The target is a KOW domain-containing protein from Enterococcus italicus, and the chain used here may be only one domain of it. KOW motifs are best known from ribosomal proteins and transcription factors. The binder is a nanobody, a single antibody domain of 120 residues. All structures here are computed, not measured, and each verdict on binding is likewise a calculation, resting on how a structure prediction model rated the interface.

Target sequence: MVKDIQEIQIGERYEVKPKGFHRAIRGKVQKVTADKIYFEVEHCELVDKPIASETPLVEAEIFDIKKSLTEHYFFS

Starting nanobody sequence: EVQLAESGGGLVEPGGSLRLSCAASGRDFSVPYMGWGRQAPGKQRELVATIFDDGSIKYVDSVKGRFTISRDNAKNTVYLQMNSLKPEDTAVYYCNALLSFSGGGNQYSWGQGTQVTVSS

Co-folded model of the target and the binder:
Amino acid sequence: MVKDIQEIQIGERYEVKPKGFHRAIRGKVQKVTADKIYFEVEHCELVDKPIASETPLVEAEIFDIKKSLTEHYFFS
Amino acid sequence: EVQLAESGGGLVEPGGSLRLSCAASGRDFSVPYMGWGRQAPGKQRELVATIFDDGSIKYVDSVKGRFTISRDNAKNTVYLQMNSLKPEDTAVYYCNALLSFSGGGNQYSWGQGTQVTVSS
């Protein structure tokens, strides 16, 4: 499903496959520009841990996003 | 090739101040973000402060109100003004940047580090 980048908000969590990674990672949005999204990597596969440790904020594009991981809580 | 060079570390008393600087030198690149991370003995490196090319800034909670990041676009230089220093701020501070090259591709870079020690 193609998403509009304007729907992406800081603090949301996504599964994303950035360029240079072997597998999708779980990332938390730290910054959104007109055409880029910057993620803090929260989880990644073992094969990607070396690059993730050297990449504090990972740049991605809307087409790199696989799915939303942000949970919605209904509490009064 | 782009290189990051930090300076400004040292030994200070609790409550003291230090100013770190880091310059990115090279050709044919832009810098979407610059910032600082730190690594204390026995701990993982953590991000401390990041400044994006549009001027927006993010800090880790433990330094908010005490540290100020700024950027000189003409010099491709980032500064970290550290005030009200605490012993828990003792660490090696690393300059960090995302470099975007005109032909495409990204490079995530860290500097060599500068020691900051806060002791009574």

Both chains are numbered sequentially from their first residue. The target site is a compact, mixed surface. Strand residues Gln30, Lys31, Tyr38, Leu57, Val58 and Glu59 supply much of it, joined by Ser53 and Glu54 from a helix and by Ile10, Lys36, Thr55 and Pro56 from loops. It therefore offers a greasy patch around Tyr38 and Leu57, positive charge at Lys31 and Lys36, and negative charge at Glu54 and Glu59.

The starting nanobody met this surface with all three of its binding loops and part of its framework. Tyr33 in CDR1 and Phe52 in CDR2 lay on the greasy patch, while Asp54 and Ser56 in CDR2 reached target Lys31. In CDR3, Leu98, Asn106 and Tyr108 covered the stretch from Thr55 to Glu59. Framework residues Arg45, Leu47 and Trp110 engaged Glu54 and Pro56. This design was the first baseline.

Mutant 1: Phe52Gly and Asn96Phe

Phe52Gly in CDR2 was combined with Asn96Phe in CDR3, and predicted affinity was far lower. In the baseline, Phe52 packed against target Lys31, Tyr38 and Leu57, whereas Asn96 made only slight contact with Pro56. Neither new residue was placed reliably. Glycine has no side chain to cover the greasy patch, a likely contributor, but the pair was not separated. The baseline was unchanged.

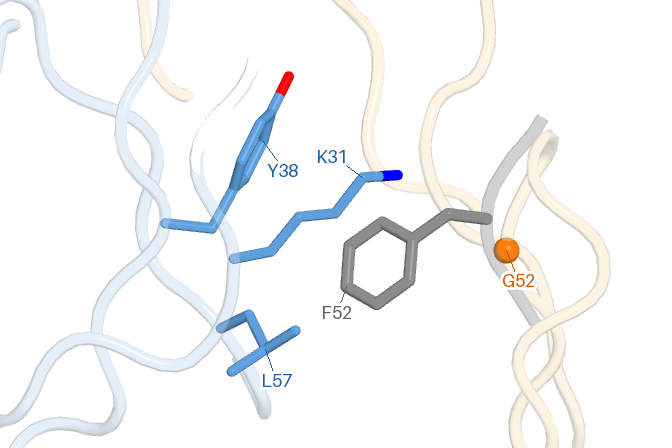
Close-up of Phe52Gly near target residues Lys31, Tyr38 and Leu57, with the old side chain in gray, the new one in orange and the target's residues in blue. Each close-up shows one of several predicted models, with close polar atoms joined by dashes; only those that persist from model to model count as bonds in the text.

Mutant 2: Ser100Arg

Ser100Arg in CDR3 was expected to help binding, and it was carried into the baseline. Ser100 had no lasting contact with the target. Arg100 formed a salt bridge with target Glu59 and a hydrogen bond to Tyr38, although it also sat near Lys36, which carries the same charge. The attraction to Glu59 probably outweighed that repulsion.

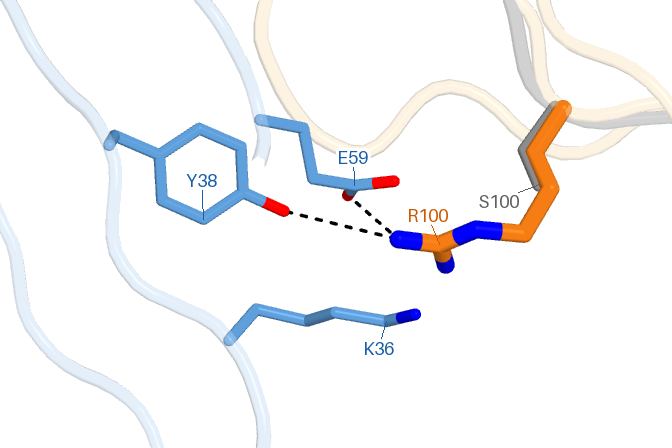
Close-up of Ser100Arg with target residues Lys36, Tyr38 and Glu59.

Mutant 3: Tyr33Arg

Tyr33Arg in CDR1 was predicted to hurt binding badly. Tyr33 had packed on target Tyr38 and Leu57, and its side chain had hydrogen-bonded to the backbone of Leu57. No dependable position was found for Arg33, so its contacts cannot be read. A charged, non-aromatic side chain is probably a poor replacement on such a greasy patch. The baseline kept Tyr33.

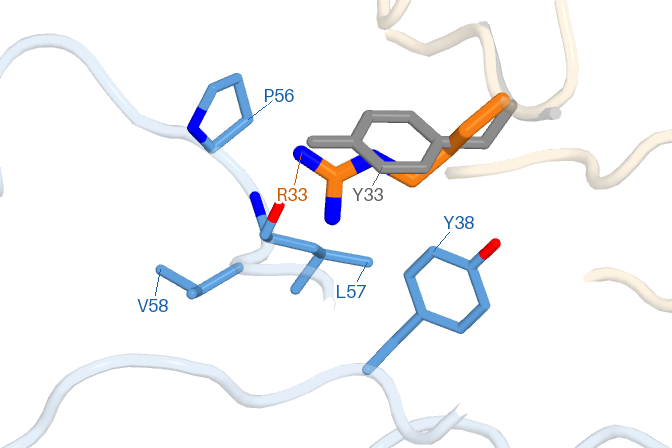
Close-up of Tyr33Arg, laid onto the earlier design's pose, with target residues Tyr38, Pro56, Leu57 and Val58.

Mutant 4: Ser56Asn

With Ser56Asn in CDR2, predicted affinity was lower. Ser56 had hydrogen-bonded to target Lys31, while Asn56 only grazed that lysine. Asparagine is also polar, so polarity alone did not preserve the interaction; its larger side chain may have fitted less well here. Ser56 stayed in the baseline.

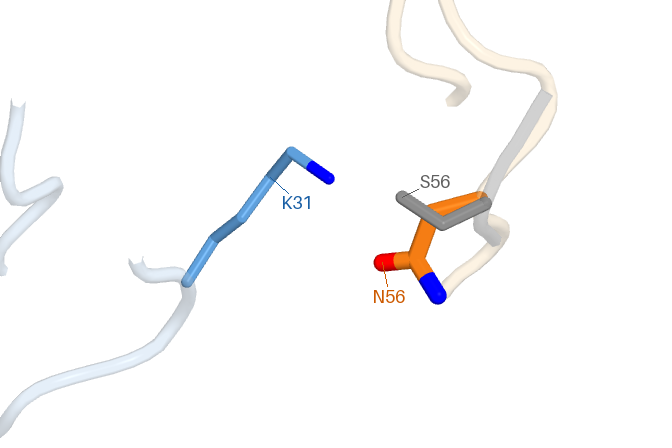
Close-up of Ser56Asn beside target residue Lys31.

Mutant 5: Tyr33His and Lys58Leu

Tyr33His in CDR1 came together with Lys58Leu in CDR2, and the pair was expected to hurt binding. His33 still packed on target Tyr38 and Leu57 but lost the hydrogen bond to the backbone of Leu57. Position 58 touched the target only lightly: Lys58 had brushed Ile10 and Gln30, and Leu58 brushed Gln30 alone. Elsewhere, Thr50 gained packing on Leu57 and Tyr108 lost its packing on Val58. Histidine's smaller, more polar ring may suit the greasy patch less well, but the two mutations cannot be told apart. Neither was kept.

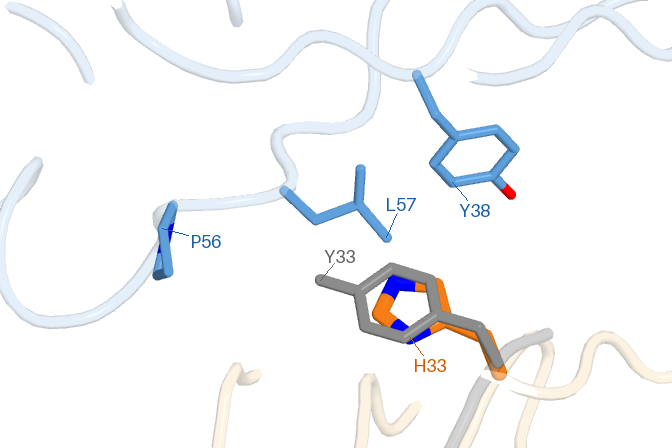
Close-up of Tyr33His with target residues Tyr38, Pro56 and Leu57.

Mutant 6: Ser56Asp

Ser56Asp in CDR2 left predicted affinity about the same, so the baseline retained Ser56. The hydrogen bond from Ser56 to target Lys31 was replaced by a salt bridge from Asp56 to the same lysine. One polar interaction seems to have stood in for the other, with no clear net gain from the added negative charge.

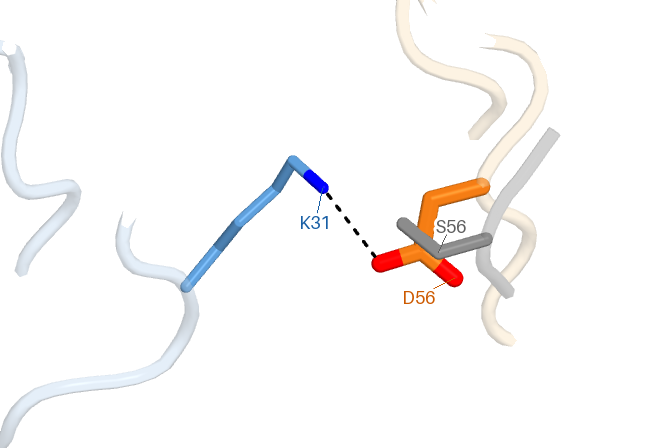
Close-up of Ser56Asp beside target residue Lys31.

Mutant 7: Asp54Thr

Asp54Thr in CDR2 brought a large predicted loss of affinity. Asp54 had formed a salt bridge with target Lys31. Thr54 could not be positioned with confidence, but threonine is uncharged and cannot replace that bridge, which is the likeliest reason for the loss. Asp54 remained in the baseline.

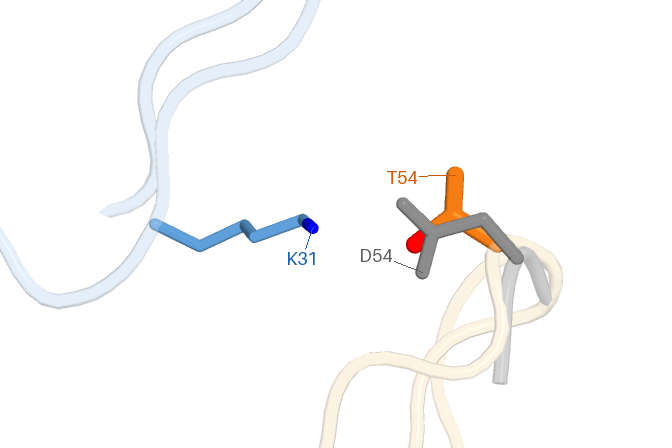
Close-up of Asp54Thr, laid onto the earlier design's pose, with target residue Lys31.

Mutant 8: Met34Trp and Asn106Thr

Met34Trp in CDR1 was paired with Asn106Thr in CDR3. Predicted affinity was higher, and both mutations entered the baseline. The contacts do not explain why. Position 34 had no lasting target contact before or after, and position 106 went from a hydrogen bond with target Glu59 to a glancing touch. Any benefit might lie within the nanobody itself, but the contacts alone cannot show that, nor which mutation mattered.

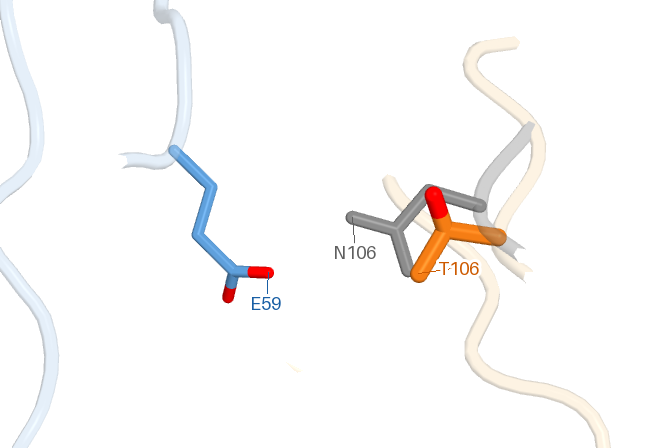
Close-up of Asn106Thr beside target residue Glu59.

Mutant 9: Phe52Asn

Phe52Asn in CDR2 was expected to hurt binding severely. The baseline's Phe52 packed on target Lys31, Tyr38 and Leu57; Asn52 had no trustworthy placement. Asparagine is smaller, polar and not aromatic, so it probably could not supply the same greasy cover. Phe52 was retained.

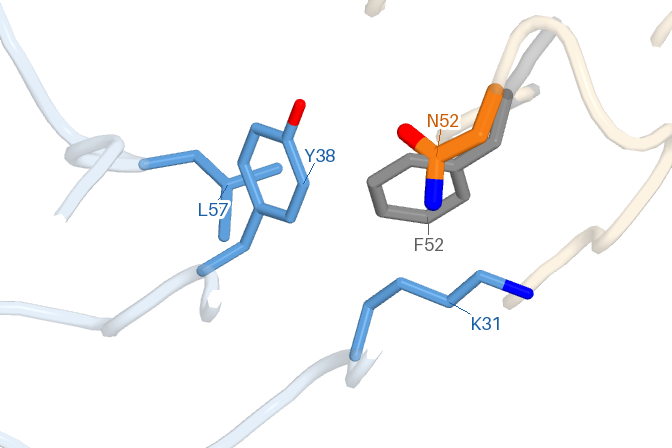
Close-up of Phe52Asn, laid onto the earlier design's pose, with target residues Lys31, Tyr38 and Leu57.

Mutant 10: Phe52Glu and Lys58Asn

Phe52Glu and Lys58Asn, both in CDR2, were tested together, and predicted affinity fell steeply. Phe52 had its usual packing on target Lys31, Tyr38 and Leu57. Lys58 had packed on Gln30, with its side chain hydrogen-bonded to that residue's backbone. Neither replacement settled into a clear position. Glutamate could in principle attract Lys31, but it lacks the aromatic surface of Phe52, which may be the greater loss. Lys58Asn may also have contributed. The baseline stood.

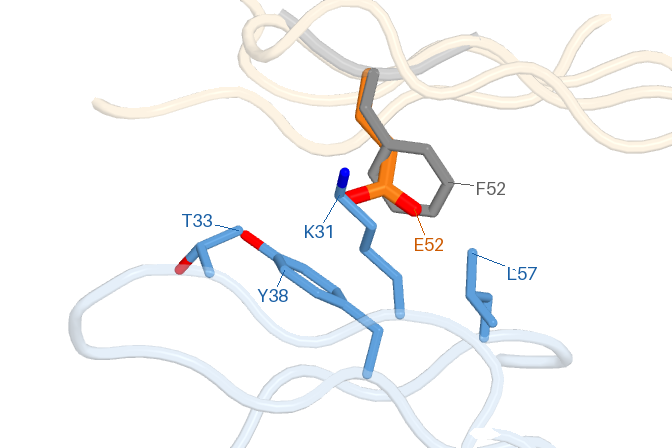
Close-up of Phe52Glu, laid onto the earlier design's pose, with target residues Lys31, Thr33, Tyr38 and Leu57.

Mutant 11: Tyr33Phe

Tyr33Phe in CDR1 gave higher predicted affinity and joined the baseline. Phe33 kept the packing on target Tyr38 and Leu57 but gave up the hydrogen bond to the backbone of Leu57. Neighboring Pro32 gained packing on Tyr38, while Lys58 lost both its contacts with Gln30. Removing a polar hydroxyl from a greasy contact may have been worth more than the hydrogen bond it made.

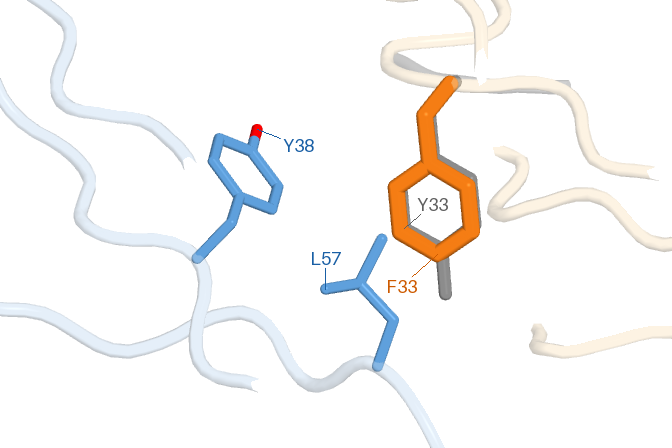
Close-up of Tyr33Phe with target residues Tyr38 and Leu57.

Mutant 12: Phe33Tyr and Phe101Tyr

Phe33Tyr in CDR1, which restored the earlier residue, was combined with Phe101Tyr in CDR3. The pair was predicted to hurt binding and was not kept. Tyr33 regained its hydrogen bond to the backbone of target Leu57 and still packed on Tyr38 and Leu57. Position 101 had no lasting target contact in either form. Around them, Leu47 gained packing on Leu57 and Asn96 on Pro56, but Pro32 lost Tyr38. The result fits a preference for the less polar ring at position 33, though Phe101Tyr may have played a part.

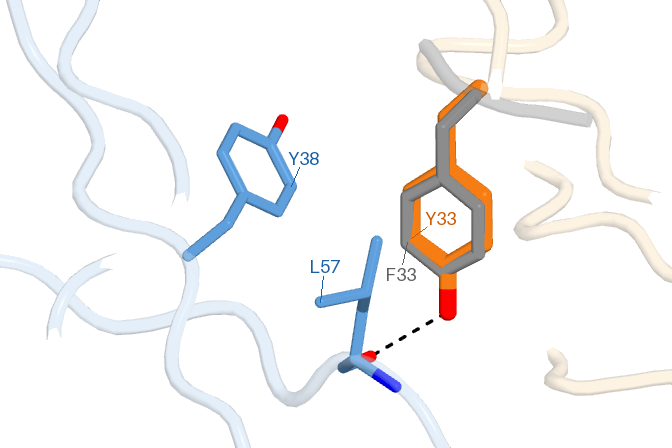
Close-up of Phe33Tyr with target residues Tyr38 and Leu57.

Mutant 13: Asp54Thr

Asp54Thr in CDR2 was tried again, now on a baseline carrying Arg100, Trp34, Thr106 and Phe33. Predicted affinity was again far lower. Asp54 still held its salt bridge with target Lys31, and Thr54 again lacked a reliable placement. The changed background did not compensate, which supports the view that a negative charge is needed here. Asp54 stayed.

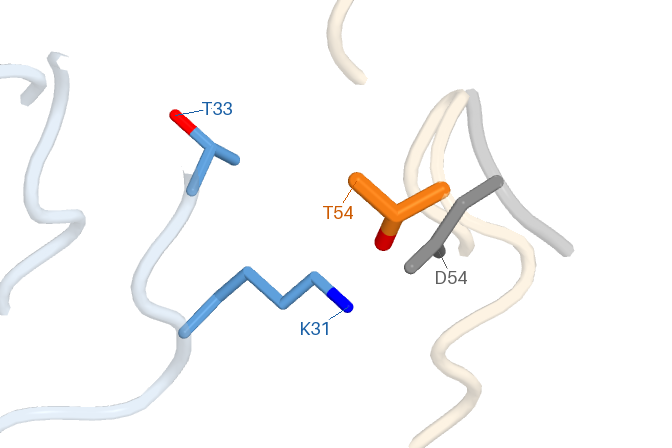
Close-up of Asp54Thr, laid onto the earlier design's pose, with target residues Lys31 and Thr33.

Mutant 14: Tyr108Trp

Tyr108Trp in CDR3 was expected to hurt binding greatly. Tyr108 packed on target Thr55 and Val58, and its side chain hydrogen-bonded to the backbone of Glu59. The model gave no firm position for Trp108. Tryptophan is aromatic but bulkier, so the space available to tyrosine may not have admitted it. The baseline kept Tyr108.

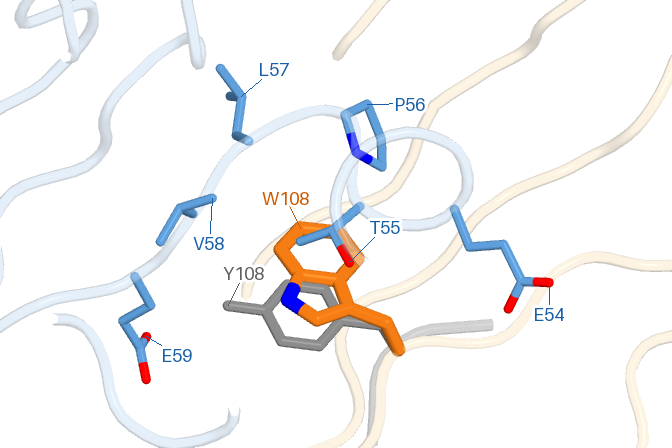
Close-up of Tyr108Trp with target residues Glu54, Thr55, Pro56, Leu57, Val58 and Glu59.

Mutant 15: Tyr108Val

For Tyr108Val in CDR3, predicted affinity was much lower. Val108 only skimmed target Glu54 and Thr55, losing the packing on Val58 and the hydrogen bond to the backbone of Glu59. Lys58 gained packing on Gln30, while Pro32 lost its packing on Tyr38. Valine is probably too small to fill tyrosine's place, and it has no hydroxyl. The mutation was dropped.

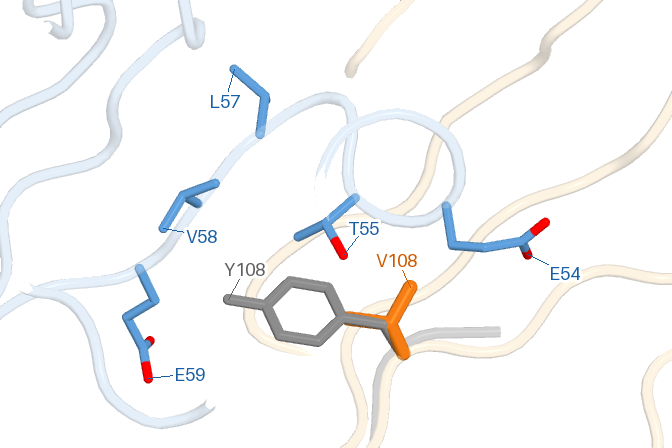
Close-up of Tyr108Val with target residues Glu54, Thr55, Leu57, Val58 and Glu59.

Mutant 16: Tyr108Phe

Tyr108Phe in CDR3 removed only a hydroxyl, yet a large drop in affinity was predicted. Phe108 packed on target Thr55 and Pro56 instead of Thr55 and Val58, and the hydrogen bond to the backbone of Glu59 was gone. Pro32 also lost Tyr38. The missing hydroxyl is the plainest explanation, since the aromatic ring remained. Tyr108 was retained.

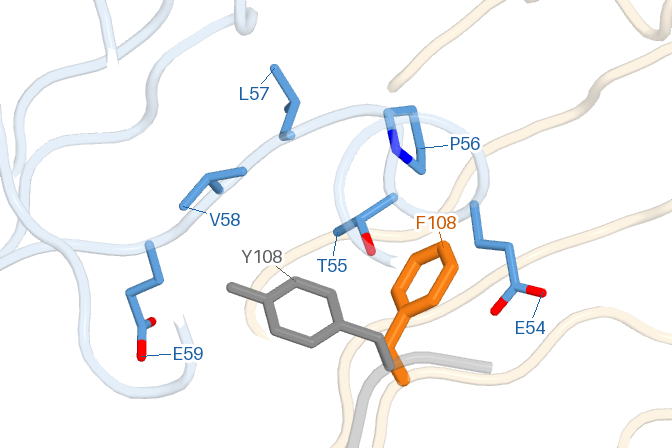
Close-up of Tyr108Phe with target residues Glu54, Thr55, Pro56, Leu57, Val58 and Glu59.

Mutant 17: Phe33His

Phe33His in CDR1 was expected to hurt binding strongly. His33 still packed on target Tyr38 and Leu57, so those contacts alone do not account for the fall. Pro32 lost Tyr38, and Tyr108 exchanged its packing on Val58 for a hydrogen bond to the backbone of Leu57. The more polar histidine ring may be less at home on this greasy patch than phenylalanine. Phe33 remained in the baseline.

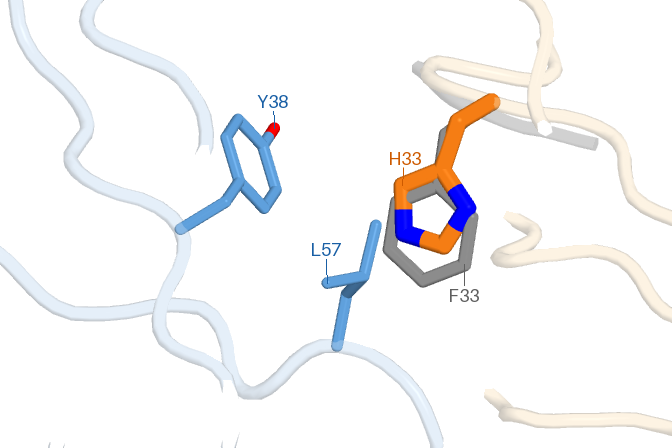
Close-up of Phe33His with target residues Tyr38 and Leu57.

Mutant 18: Thr50Ser and Arg100Phe

Thr50Ser in CDR2 was joined with Arg100Phe in CDR3, and predicted affinity was far lower. Thr50 had barely met target Leu57, while Arg100 had held a salt bridge with Glu59 despite lying near Lys36. Neither new side chain was confidently located. Phenylalanine cannot replace the charge pairing with Glu59, a probable part of the loss, but the effect of Thr50Ser was not isolated. Neither mutation was adopted.

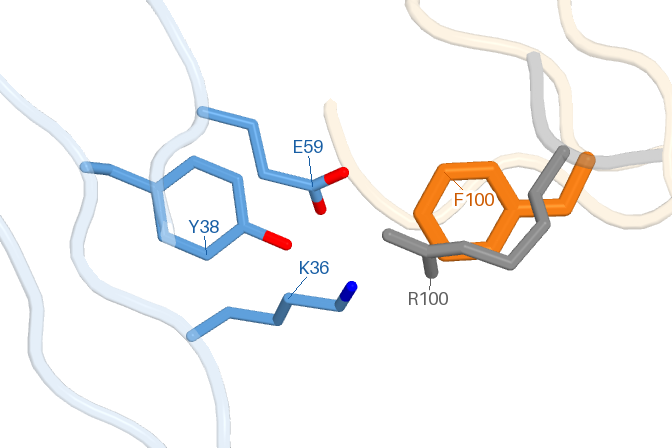
Close-up of Arg100Phe, laid onto the earlier design's pose, with target residues Lys36, Tyr38 and Glu59.

The best design overall

The best design was the baseline set by mutant 11. It carried Ser100Arg, Met34Trp, Asn106Thr and Tyr33Phe, and its predicted affinity was far higher than that of the starting nanobody.

Final nanobody sequence: EVQLAESGGGLVEPGGSLRLSCAASGRDFSVPFWGWGRQAPGKQRELVATIFDDGSIKYVDSVKGRFTISRDNAKNTVYLQMNSLKPEDTAVYYCNALLRFSGGGTQYSWGQGTQVTVSS

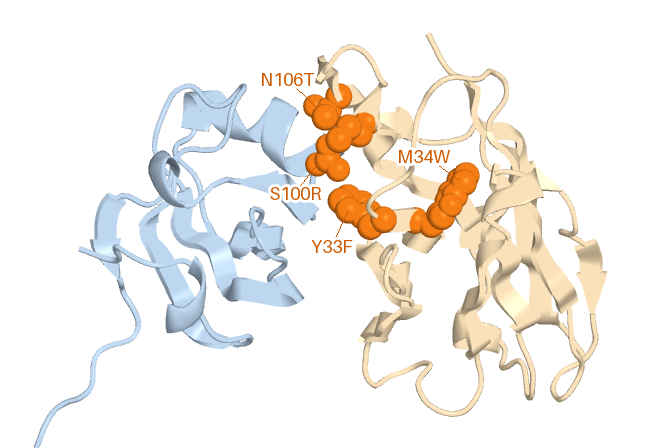
The whole final complex, with the target in pale blue, the nanobody in pale orange and the side chains that differ from the start shown as orange spheres.

What this target wants from a binder

The predictions favor an aromatic, greasy cover over target Tyr38 and Leu57. At binder position 33, phenylalanine did better than tyrosine when tested alone; histidine and arginine did much worse in single tests. At position 52, phenylalanine was never bettered: asparagine alone failed badly, as did glycine and glutamate in pairs.

Beside that patch, target Lys31 calls for a negative partner at position 54, where replacing aspartate with threonine failed on two backgrounds. Position 56 is more tolerant: serine and aspartate were about equal, but asparagine was worse. Across the site, arginine at position 100 suits Glu59, and its gain over serine was isolated. Its loss to phenylalanine was seen only alongside Thr50Ser.

Position 108 appears to need tyrosine in full, both ring and hydroxyl, since tryptophan, valine and phenylalanine all brought large predicted losses. The gain from Trp34 and Thr106 together should be treated as unexplained. Arg45, Leu47, Leu98 and Trp110 also touch the target in the final model, but they were never varied, so their importance is untested.

The predictions advise against placing polar or positively charged side chains on the Tyr38 and Leu57 patch, removing the negative charge facing Lys31, or altering Tyr108. They also warn against counting hydrogen bonds alone: Tyr33Phe lost one and was still predicted to bind better.